# Substitutions in an antibody Fv designed against ThiS

The target is the sulfur carrier protein ThiS from Fusobacterium.

Target sequence: MKIILNGVEEEIEKEIILKEFIEKTSIEKNITLSGAVVLINDNLIKKDNWQDVTIKENDVVEVLVFVSGG

Starting Fv, numbered sequentially along each chain: VH: QVQLQQSGPRLVRPSQTLSLTCAISGDSVTKPYARWSWIRQSPSRGLEWLGRTSLGKEPANYYAVSVKSRITVNPDTSRNQFTLQLNSVTPEDTALYYCARGGTGKEGRHAFDYWGQGTLVTVSS VL: QSALTQPASVSGSPGQSITISCTGTSSNIGRSNGISWYQQHPDKAPKVLLYDVSKRPSGVSSRFSGSKSGNTASLTISGLQAEDQADYHCSSFTEDLTYVFGGGTKLTVL

A model of the two together, with the target as the first chain:
Amino acid sequence: MKIILNGVEEEIEKEIILKEFIEKTSIEKNITLSGAVVLINDNLIKKDNWQDVTIKENDVVEVLVFVSGG
Amino acid sequence: QVQLQQSGPRLVRPSQTLSLTCAISGDSVTKPYARWSWIRQSPSRGLEWLGRTSLGKEPANYYAVSVKSRITVNPDTSRNQFTLQLNSVTPEDTALYYCARGGTGKEGRHAFDYWGQGTLVTVSS
Amino acid sequence: QSALTQPASVSGSPGQSITISCTGTSSNIGRSNGISWYQQHPDKAPKVLLYDVSKRPSGVSSRFSGSKSGNTASLTISGLQAEDQADYHCSSFTEDLTYVFGGGTKLTVL
């Protein structure tokens, strides 16, 4: 199934809980999650809610890392 | 080739609504990761981002705090365009207004890569 | 009252390098990777020069480069040319999911 991640089309095997997706992506991309902001379909998903949200086909996902000192 | 063409009145009376239109060619207003913005420019404030819309599975709008009580940005998918409405204008809303595309793909993801030609709007009695 | 502070003007001679600063806060510059630069000639719309701090779109000369240190982003123009005389604007995509701009810098090539 297809999604858009940070403006790039990506293939994922199935629907996935946002928290699990971010953890997997963090490992694959070597990104820390401590400062991340996540948007799904241009809507902010607060970190406390990542376990309650599922990424589905054609979702537009943005993972924005805001870190000190750049 | 993406082009943004602006239209709308150049003179608006105080307390009225400023309405501008941005027509898109070479792209779609419904492009799922595109953000369609209005930006204005004045000698005293420079460039000022006003707000944006995006379309897709769950349409979203974001507005600058300074105008969010008075602004609406709407897409028009049938005409492949988007509009600005800024209510209750004062002379301080006199500016050169631009529409712009941002937030797409790798290049220009958080930048405005295409701009309209600009519309100078005067708010005066 | 621009959110980002730029010098009002800078000048340089043909062939020189110049740097334009863009200073903000930790929330709008320090922690942001969404920093962009625009060139604007008189009576023209702005044109993006750099995005994501230092990346150049296709068609933008490698004479334009960008960096960030602490709460200051910088645009460097090497090998100044007469056509570089223009206004330059910085912007940032902030943690509030909005955009802010600097006040602009007028570059004069003498």
């Amino acid at each position: 199934m297809k999604i858009i991640l940070n403006g790039v089309e990506e293939e994922i095997e199935k629907e996935i809980i946002l928290k699990e997706f971010i953890e997997k992506t963090s490992i694959e991309k070597n990104i820390t999650l401590s400062g991340a902001v996540v948007l799904i379909n241009d809507n902010l998903i607060k970190k406390d809610n990542w376990q309650d949200v599922t990424i589905k086909e054609n979702d537009v996902v943005e993972v924005l890392v805001f870190v000190s000192g750049g | 080739q993406v082009q943004l063409q602006q239209s709308g009145p150049r003179l608006v009376r105080p307390s009225q609504t400023l309405s501008l239109t941005c027509a898109i060619s070479g792209d779609s207003v419904t492009k799922p990761y595109a953000r369609w913005s209005w930006i204005r420019q004045s000698p005293s404030r420079g460039l000022e981002w006003l707000g944006r819309t995006s379309l897709g599975k769950e349409p979203a709008n974001y507005y600058a705090v300074s105008v969010k009580s008075r602004i609406t940005v709407n897409p028009d998918t049938s005409r492949n365009q988007f509009t600005l409405q800024l209510n209750s204008v004062t002379p301080e809303d006199t500016a050169l207004y631009y529409c712009a595309r941002g937030g797409t793909g790798k290049e220009g993801r958080h930048a405005f890569d295409y701009w309209g030609q600009g519309t100078l709007v005067t708010v005066s009695s | 009252q621009s959110a980002l502070t730029q010098p009002a003007s800078v000048s340089g001679s043909p062939g020189q390098s110049i740097t334009i600063s863009c200073t903000g806060t930790s929330s709008n510059i320090g922690r942001s990777n969404g920093i962009s630069w625009y060139q604007q000639h008189p009576d023209k719309a702005p044109k993006v020069l750099l995005y994501d701090v230092s990346k150049r779109p296709s068609g933008v000369s490698s004479r334009f480069s960008g960096s960030k240190s602490g709460n200051t982003a910088s645009l460097t123009i090497s090998g100044l040319q007469a056509e570089d005389q223009a206004d330059y604007h910085c912007s940032s995509f902030t943690e509030d999911l909005t955009y802010v701009f600097g006040g602009g810098t007028k570059l004069t090539v003498l």

All structures and binding changes here are computed predictions, not laboratory measurements.

## Mutant 1

Do isoleucine in place of VH Arg52 and lysine in place of VL Arg31 leave affinity intact?

Prediction: No, affinity drops, and the starting design remains the parent. There, VH Arg52 forms a salt bridge with target Asp42, while VL Arg31 lies along target Phe66, Val67 and Ser68. Isoleucine cannot make that bridge, but the mutant's placement is too uncertain to show what happens at either site.

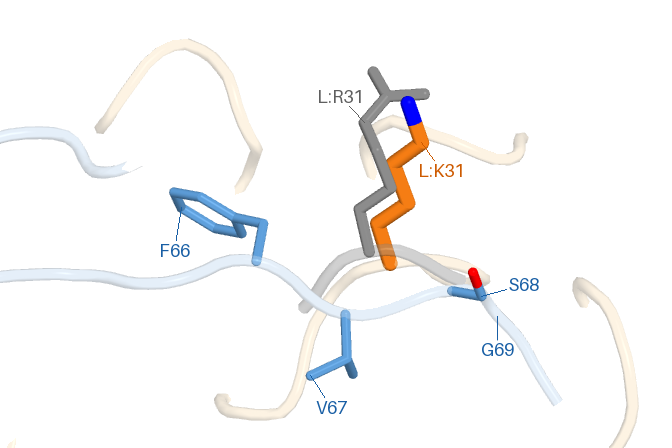
Lysine in place of VL Arg31 near target Phe66 to Gly69, with the old side chain gray, the new one orange and the target blue. Dashes in these pictures mark polar contacts in a single prediction; a bond that most other predictions lack is treated as absent in the text.

## Mutant 2

What do asparagine in place of VL Gly30 and tyrosine in place of VL Gly34 do to binding?

Prediction: They enhance it greatly, and this mutant becomes the parent. The glycines offered almost no contact. Now VL Asn30 rests against target Ser68, and VL Tyr34 covers target Leu64 and Phe66 while hydrogen bonding to the Val65 backbone. Tyrosine plausibly suits this stretch by offering a ring to nonpolar side chains and a hydroxyl to exposed backbone. VH Arg109 and His110 also engage target Glu62.

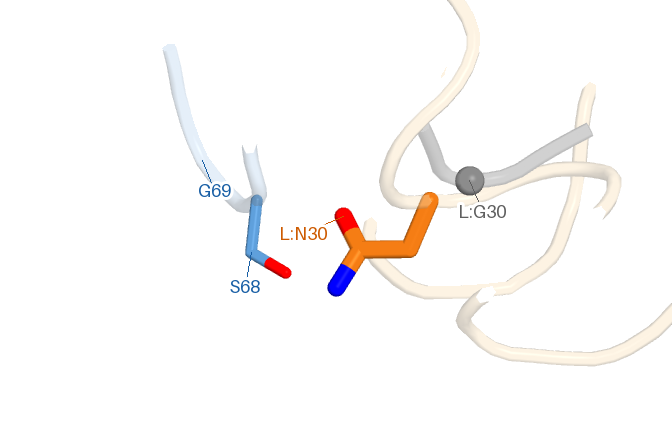
Asparagine in place of VL Gly30, with target Ser68 and Gly69.

## Mutant 3

Is lysine in place of VH Ser54, with tyrosine in place of VH Ala60, an upgrade?

Prediction: No, more of a sidegrade, so the parent stays. Lysine gives up the serine's hydrogen bond to target Asp42, while tyrosine reaches target Leu44, which alanine did not. The loss and gain may offset each other.

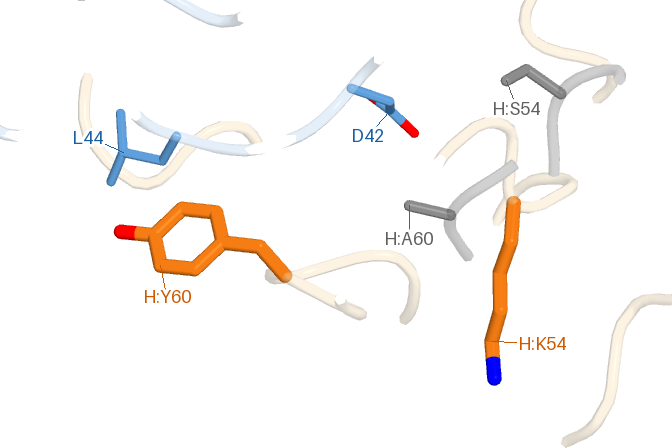
VH Lys54 and Tyr60 with target Asp42 and Leu44, the parent overlaid on the new pose.

## Mutant 4

True or false: asparagines in place of VH Gly56 and VH Pro59 make a weaker binder?

Prediction: False, it becomes stronger, and both substitutions carry forward. Where glycine had no lasting contact, VH Asn56 hydrogen bonds to target Asn43, a natural pairing of amides. VH Leu55 also settles against target Asn41 and Asp42. VH position 59 has no steady contact either way, though it could influence the loop's shape.

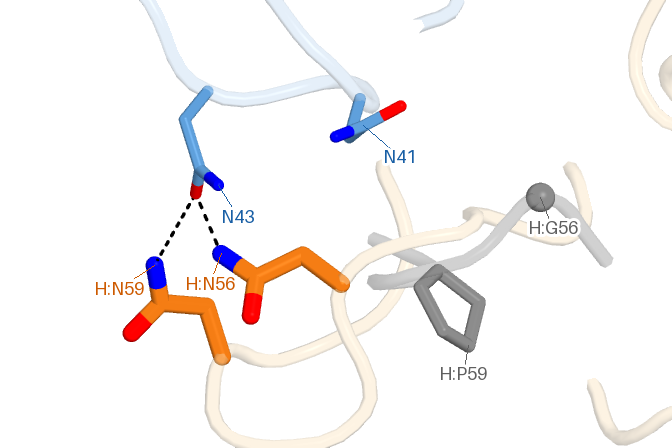
VH Asn56 and Asn59 with target Asn41 and Asn43, the parent overlaid on the new pose.

## Mutant 5

Would valine in place of VH Ser54 and glycine in place of VL Arg31 improve our hit?

Prediction: No, a large setback. Valine lacks the hydroxyl that bonded to target Asp42. Glycine keeps the backbone hydrogen bond with target Val67 but loses arginine's packing along Phe66 to Ser68 and its bond to the Phe66 backbone. VL Asn30 also leaves target Ser68. Weakening two separate patches may explain the size of the drop.

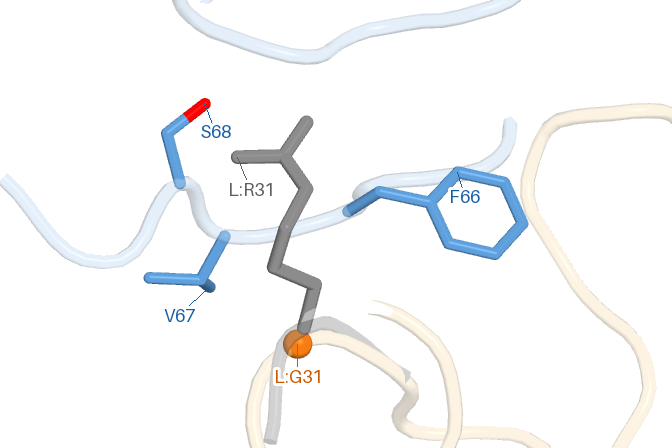
Glycine in place of VL Arg31, with target Phe66, Val67 and Ser68.

## Mutant 6

With glycine in place of VH Thr53 and aspartate in place of VH Leu55, where does binding stand?

Prediction: Behind the parent. VH Leu55 lay against target Asn41, Asp42 and Val60, whereas aspartate holds no steady contact, perhaps because this acidic surface repels it. VH position 53 stays off the target, although glycine there might loosen the loop.

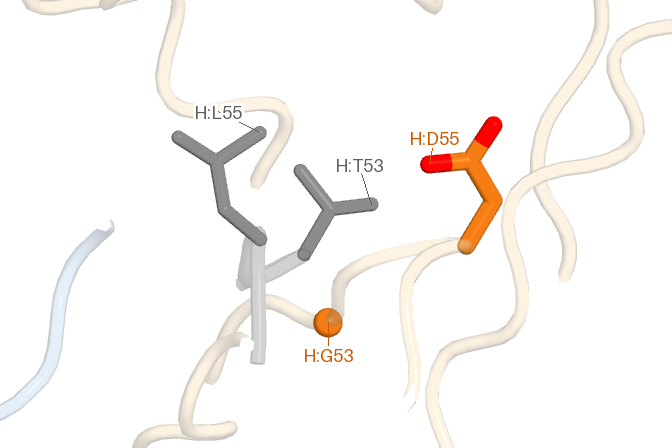
VH Gly53 and Asp55, with the parent overlaid on the new pose and no target residue near enough to draw.

## Mutant 7

Does affinity survive tyrosine in place of VL Ser32 and isoleucine in place of VL Glu95 intact?

Prediction: No, it drops. Both original residues touched target Phe66. The tyrosine meets target Leu64 and Val65 instead, the isoleucine finds no steady partner, and VL Arg31 loses its bond to the Phe66 backbone. The new packing seems not to repay the disturbance around Phe66.

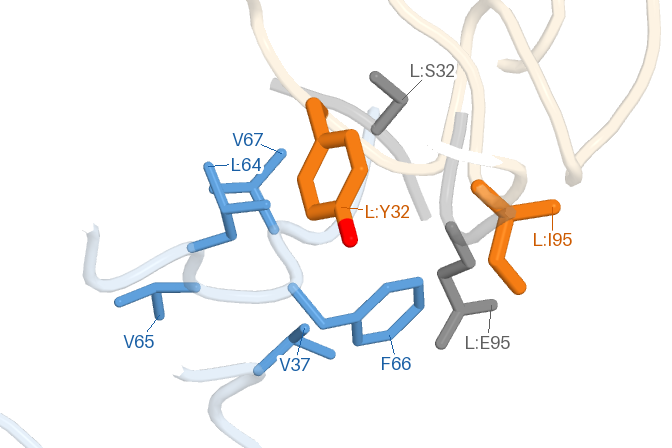
VL Tyr32 and Ile95, with target Val37 and Leu64 to Val67.

## Mutant 8

How do phenylalanine in place of VH Arg35 and valine in place of VH Lys106 affect binding?

Prediction: They leave it about unchanged, and the parent stays. Phenylalanine forfeits the salt bridge to target Asp42, and VH position 106 trades a glancing contact with target Val8 for one with Asn6. VH Arg109 also loses its bridge to target Glu62, which VH Thr104 now touches. The contacts do not explain why these losses are tolerated.

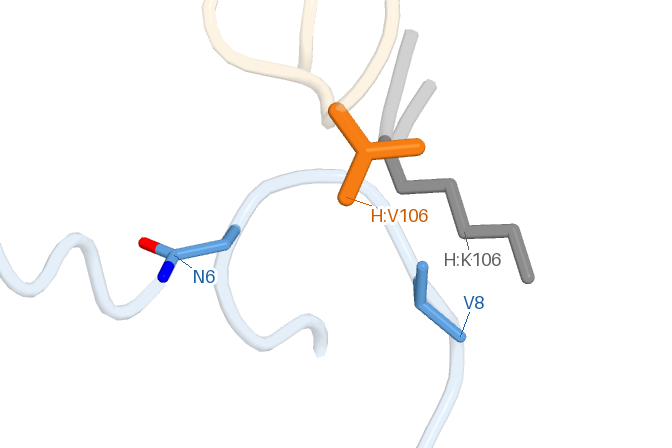
Valine in place of VH Lys106, with target Asn6 and Val8.

## Mutant 9

Is arginine in place of VH Ser54, with aspartate in place of VH Asn56, an upgrade?

Prediction: No, a downgrade. Hydrogen bonds to target Asp42 and Asn43 give way to faint contacts. Arginine forms no salt bridge with Asp42, which suggests that opposite charge is of little use without suitable geometry.

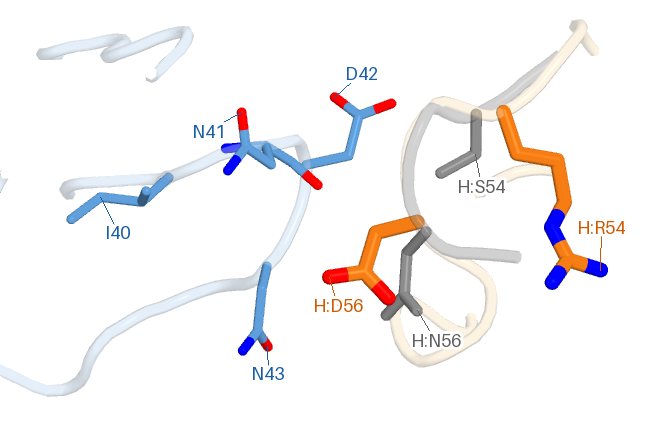
VH Arg54 and Asp56, with target Ile40 to Asn43.

## Mutant 10

True or false: phenylalanine in place of VH Arg35 and tyrosine in place of VH His110 weaken binding?

Prediction: False; binding barely shifts, and neither is kept. The bridge from VH Arg35 to target Asp42 disappears again. Tyrosine preserves histidine's hydrogen bond to target Glu62 and adds contact with Leu64. Alongside mutant 8, this suggests that this parent can spare VH Arg35.

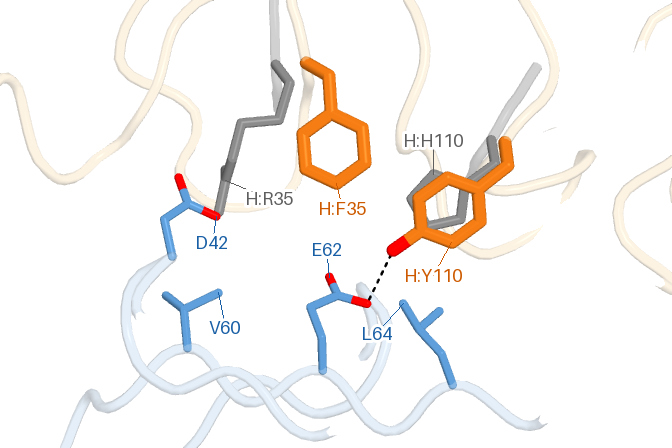
VH Phe35 and Tyr110, with target Asp42, Val60, Glu62 and Leu64.

## Mutant 11

Would a mutant with tyrosine in place of VH Asn59 and valine in place of VL Phe93 improve on the parent?

Prediction: No, a setback. Tyrosine gains a contact with target Asn43, but valine only grazes target Leu64 and Phe66, where the phenylalanine ring sat snugly. Reduced cover of this hydrophobic pair is a likely cause, even though VL Leu97 now reaches Leu64.

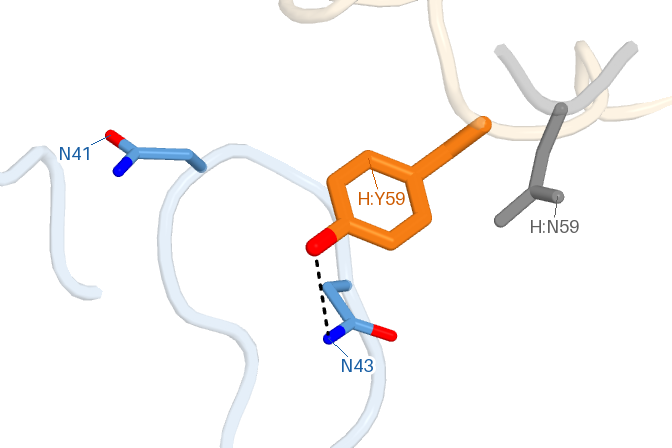
Tyrosine in place of VH Asn59, with target Asn41 and Asn43.

## Mutant 12

Where do isoleucine in place of VL Phe93 and tyrosine in place of VL Thr94 put the binder relative to the parent?

Prediction: Behind it. Isoleucine loses target Leu64 and only brushes Phe66, while the tyrosine makes no more contact than threonine did. VH His110 also loses its bond to target Glu62. Again, a smaller branched side chain appears to be a poor stand-in for the ring.

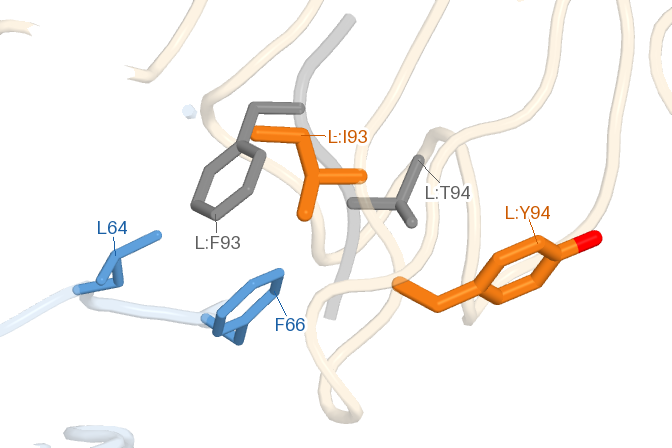
VL Ile93 and Tyr94, with target Leu64 and Phe66.

## Mutant 13

Do glycine in place of VH Tyr33 and proline in place of VH Asn59 leave affinity as it was?

Prediction: No, affinity actually increases, and this mutant becomes the parent. Glycine gives up tyrosine's packing against target Ile4 and Gly7. The restored VH Pro59 makes a backbone hydrogen bond to target Asn43 that asparagine lacked. VH Arg35 now bridges to target Glu62 as well as Asp42, while VH Leu55 withdraws from target Asn41 and Asp42. Removing the ring and stiffening the neighbouring loop may let VH settle differently, but the two effects cannot be separated.

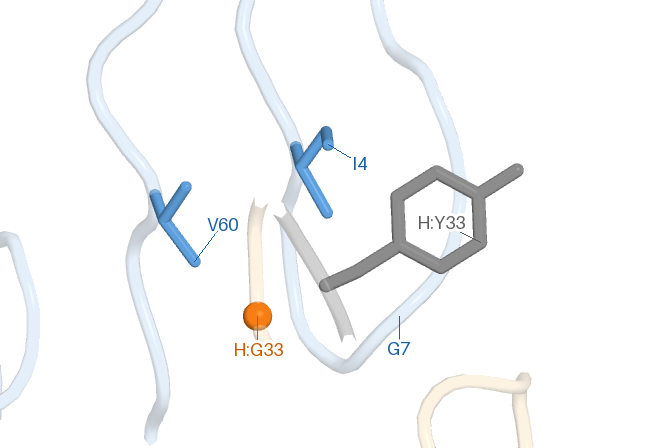
Glycine in place of VH Tyr33, with target Ile4, Gly7 and Val60.

## Mutant 14

What happens to binding with tyrosine in place of VH Asn56 and alanine in place of VH Gly105?

Prediction: It is essentially unchanged, so the parent stays. VH position 56 exchanges contact with target Asn41 for contact with Val60 and a bond to the Asn58 backbone, apparently an even trade. Alanine loses only glycine's slight touch on target Asn6 and Gly7.

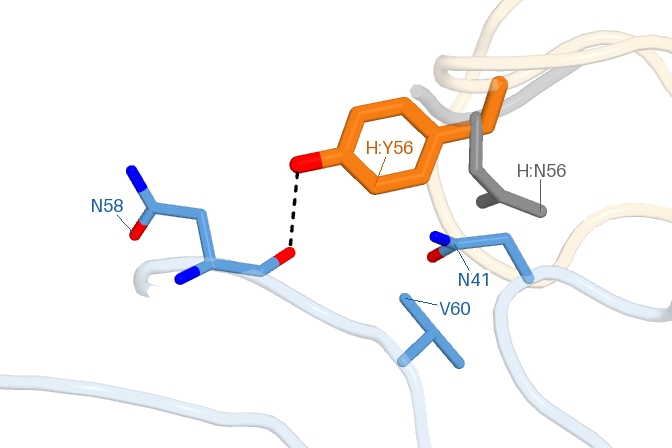
Tyrosine in place of VH Asn56, with target Asn41, Asn58 and Val60.

## Mutant 15

Is arginine in place of VH Gly105, with threonine in place of VL Tyr34, an upgrade?

Prediction: No, a downgrade. Neither new residue holds onto the target. Glycine had little contact to lose, but tyrosine engaged target Leu64, Phe66 and the Val65 backbone. Threonine is probably too short to reach them, a reading consistent with mutant 2.

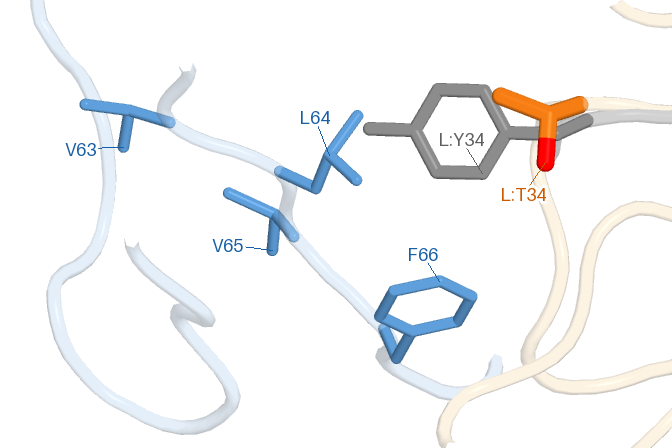
Threonine in place of VL Tyr34, with target Val63 to Phe66.

## Mutant 16

True or false: tyrosine in place of VH Arg35 and leucine in place of VL Phe93 make a weaker binder?

Prediction: True, it becomes weaker. Tyrosine still touches target Asp42 but cannot form arginine's salt bridges to Asp42 and Glu62. Leucine retains contact with target Leu64 and Phe66. VH Arg35 may matter more now that it spans two acids, or leucine may fit less well than the ring.

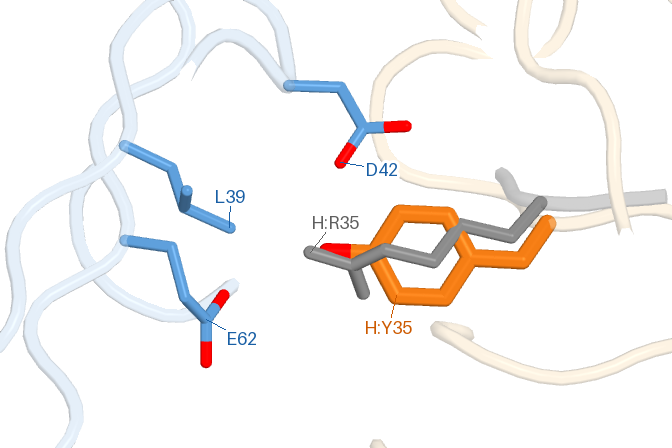
Tyrosine in place of VH Arg35, with target Leu39, Asp42 and Glu62.

## Mutant 17

Would valine in place of VH Pro32 and methionine in place of VH Ala60 improve our hit?

Prediction: No, it is a lateral change, and the parent stays. Valine, like proline, only skims target Ile4 and Val60. Methionine extends alanine's contact from target Asp42 to Asn43, but VH Pro59 loses its bond to that asparagine, possibly cancelling the gain.

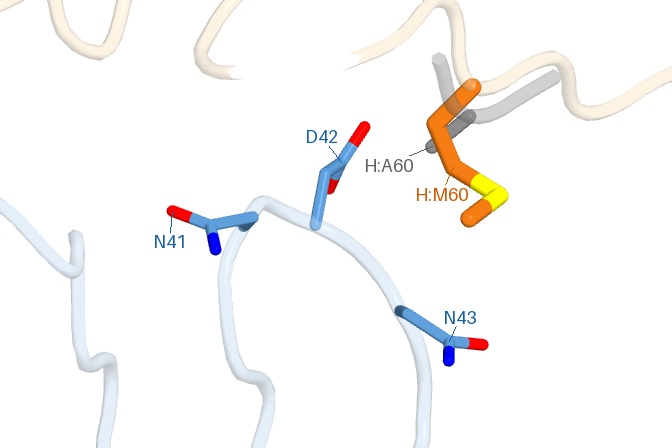
Methionine in place of VH Ala60, with target Asn41, Asp42 and Asn43.

## What ThiS wants from a binder

Mutant 13 is the best design overall and is predicted to bind far better than the start. It carries VH Gly33 and Asn56 and VL Asn30 and Tyr34, with VH position 59 back at its original proline.

Final sequence: VH: QVQLQQSGPRLVRPSQTLSLTCAISGDSVTKPGARWSWIRQSPSRGLEWLGRTSLNKEPANYYAVSVKSRITVNPDTSRNQFTLQLNSVTPEDTALYYCARGGTGKEGRHAFDYWGQGTLVTVSS VL: QSALTQPASVSGSPGQSITISCTGTSSNINRSNYISWYQQHPDKAPKVLLYDVSKRPSGVSSRFSGSKSGNTASLTISGLQAEDQADYHCSSFTEDLTYVFGGGTKLTVL

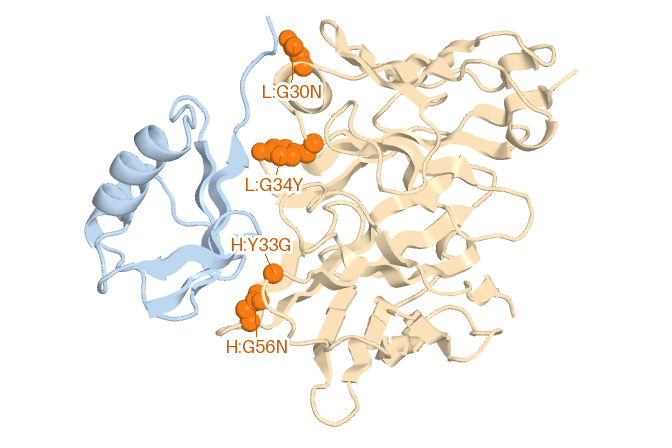
The final complex, with the target pale blue, the binder pale orange and side chains that differ from the start as orange spheres.

The predictions favor a binder that holds two patches, though paired substitutions make each residue's share an inference. On target Leu64 to Ser68, they favor aromatic rings at VL 34 and 93, arginine at VL 31 for packing and backbone bonds, and asparagine at VL 30. Around target Asn41 to Asn43, Asp59 and Glu62, they favor well-placed positive charges, supplied by VH Arg35, Arg52, Lys57 and Arg109, and neutral hydrogen-bonding side chains at VH 54, 56 and 110. Some of these contacts can be traded away, and VH 33 needs no ring.

The predictions argue against shrinking VL 31, 34 or 93, disturbing the residues around target Phe66, and placing aspartate at VH 55 or 56 beside an already acidic surface.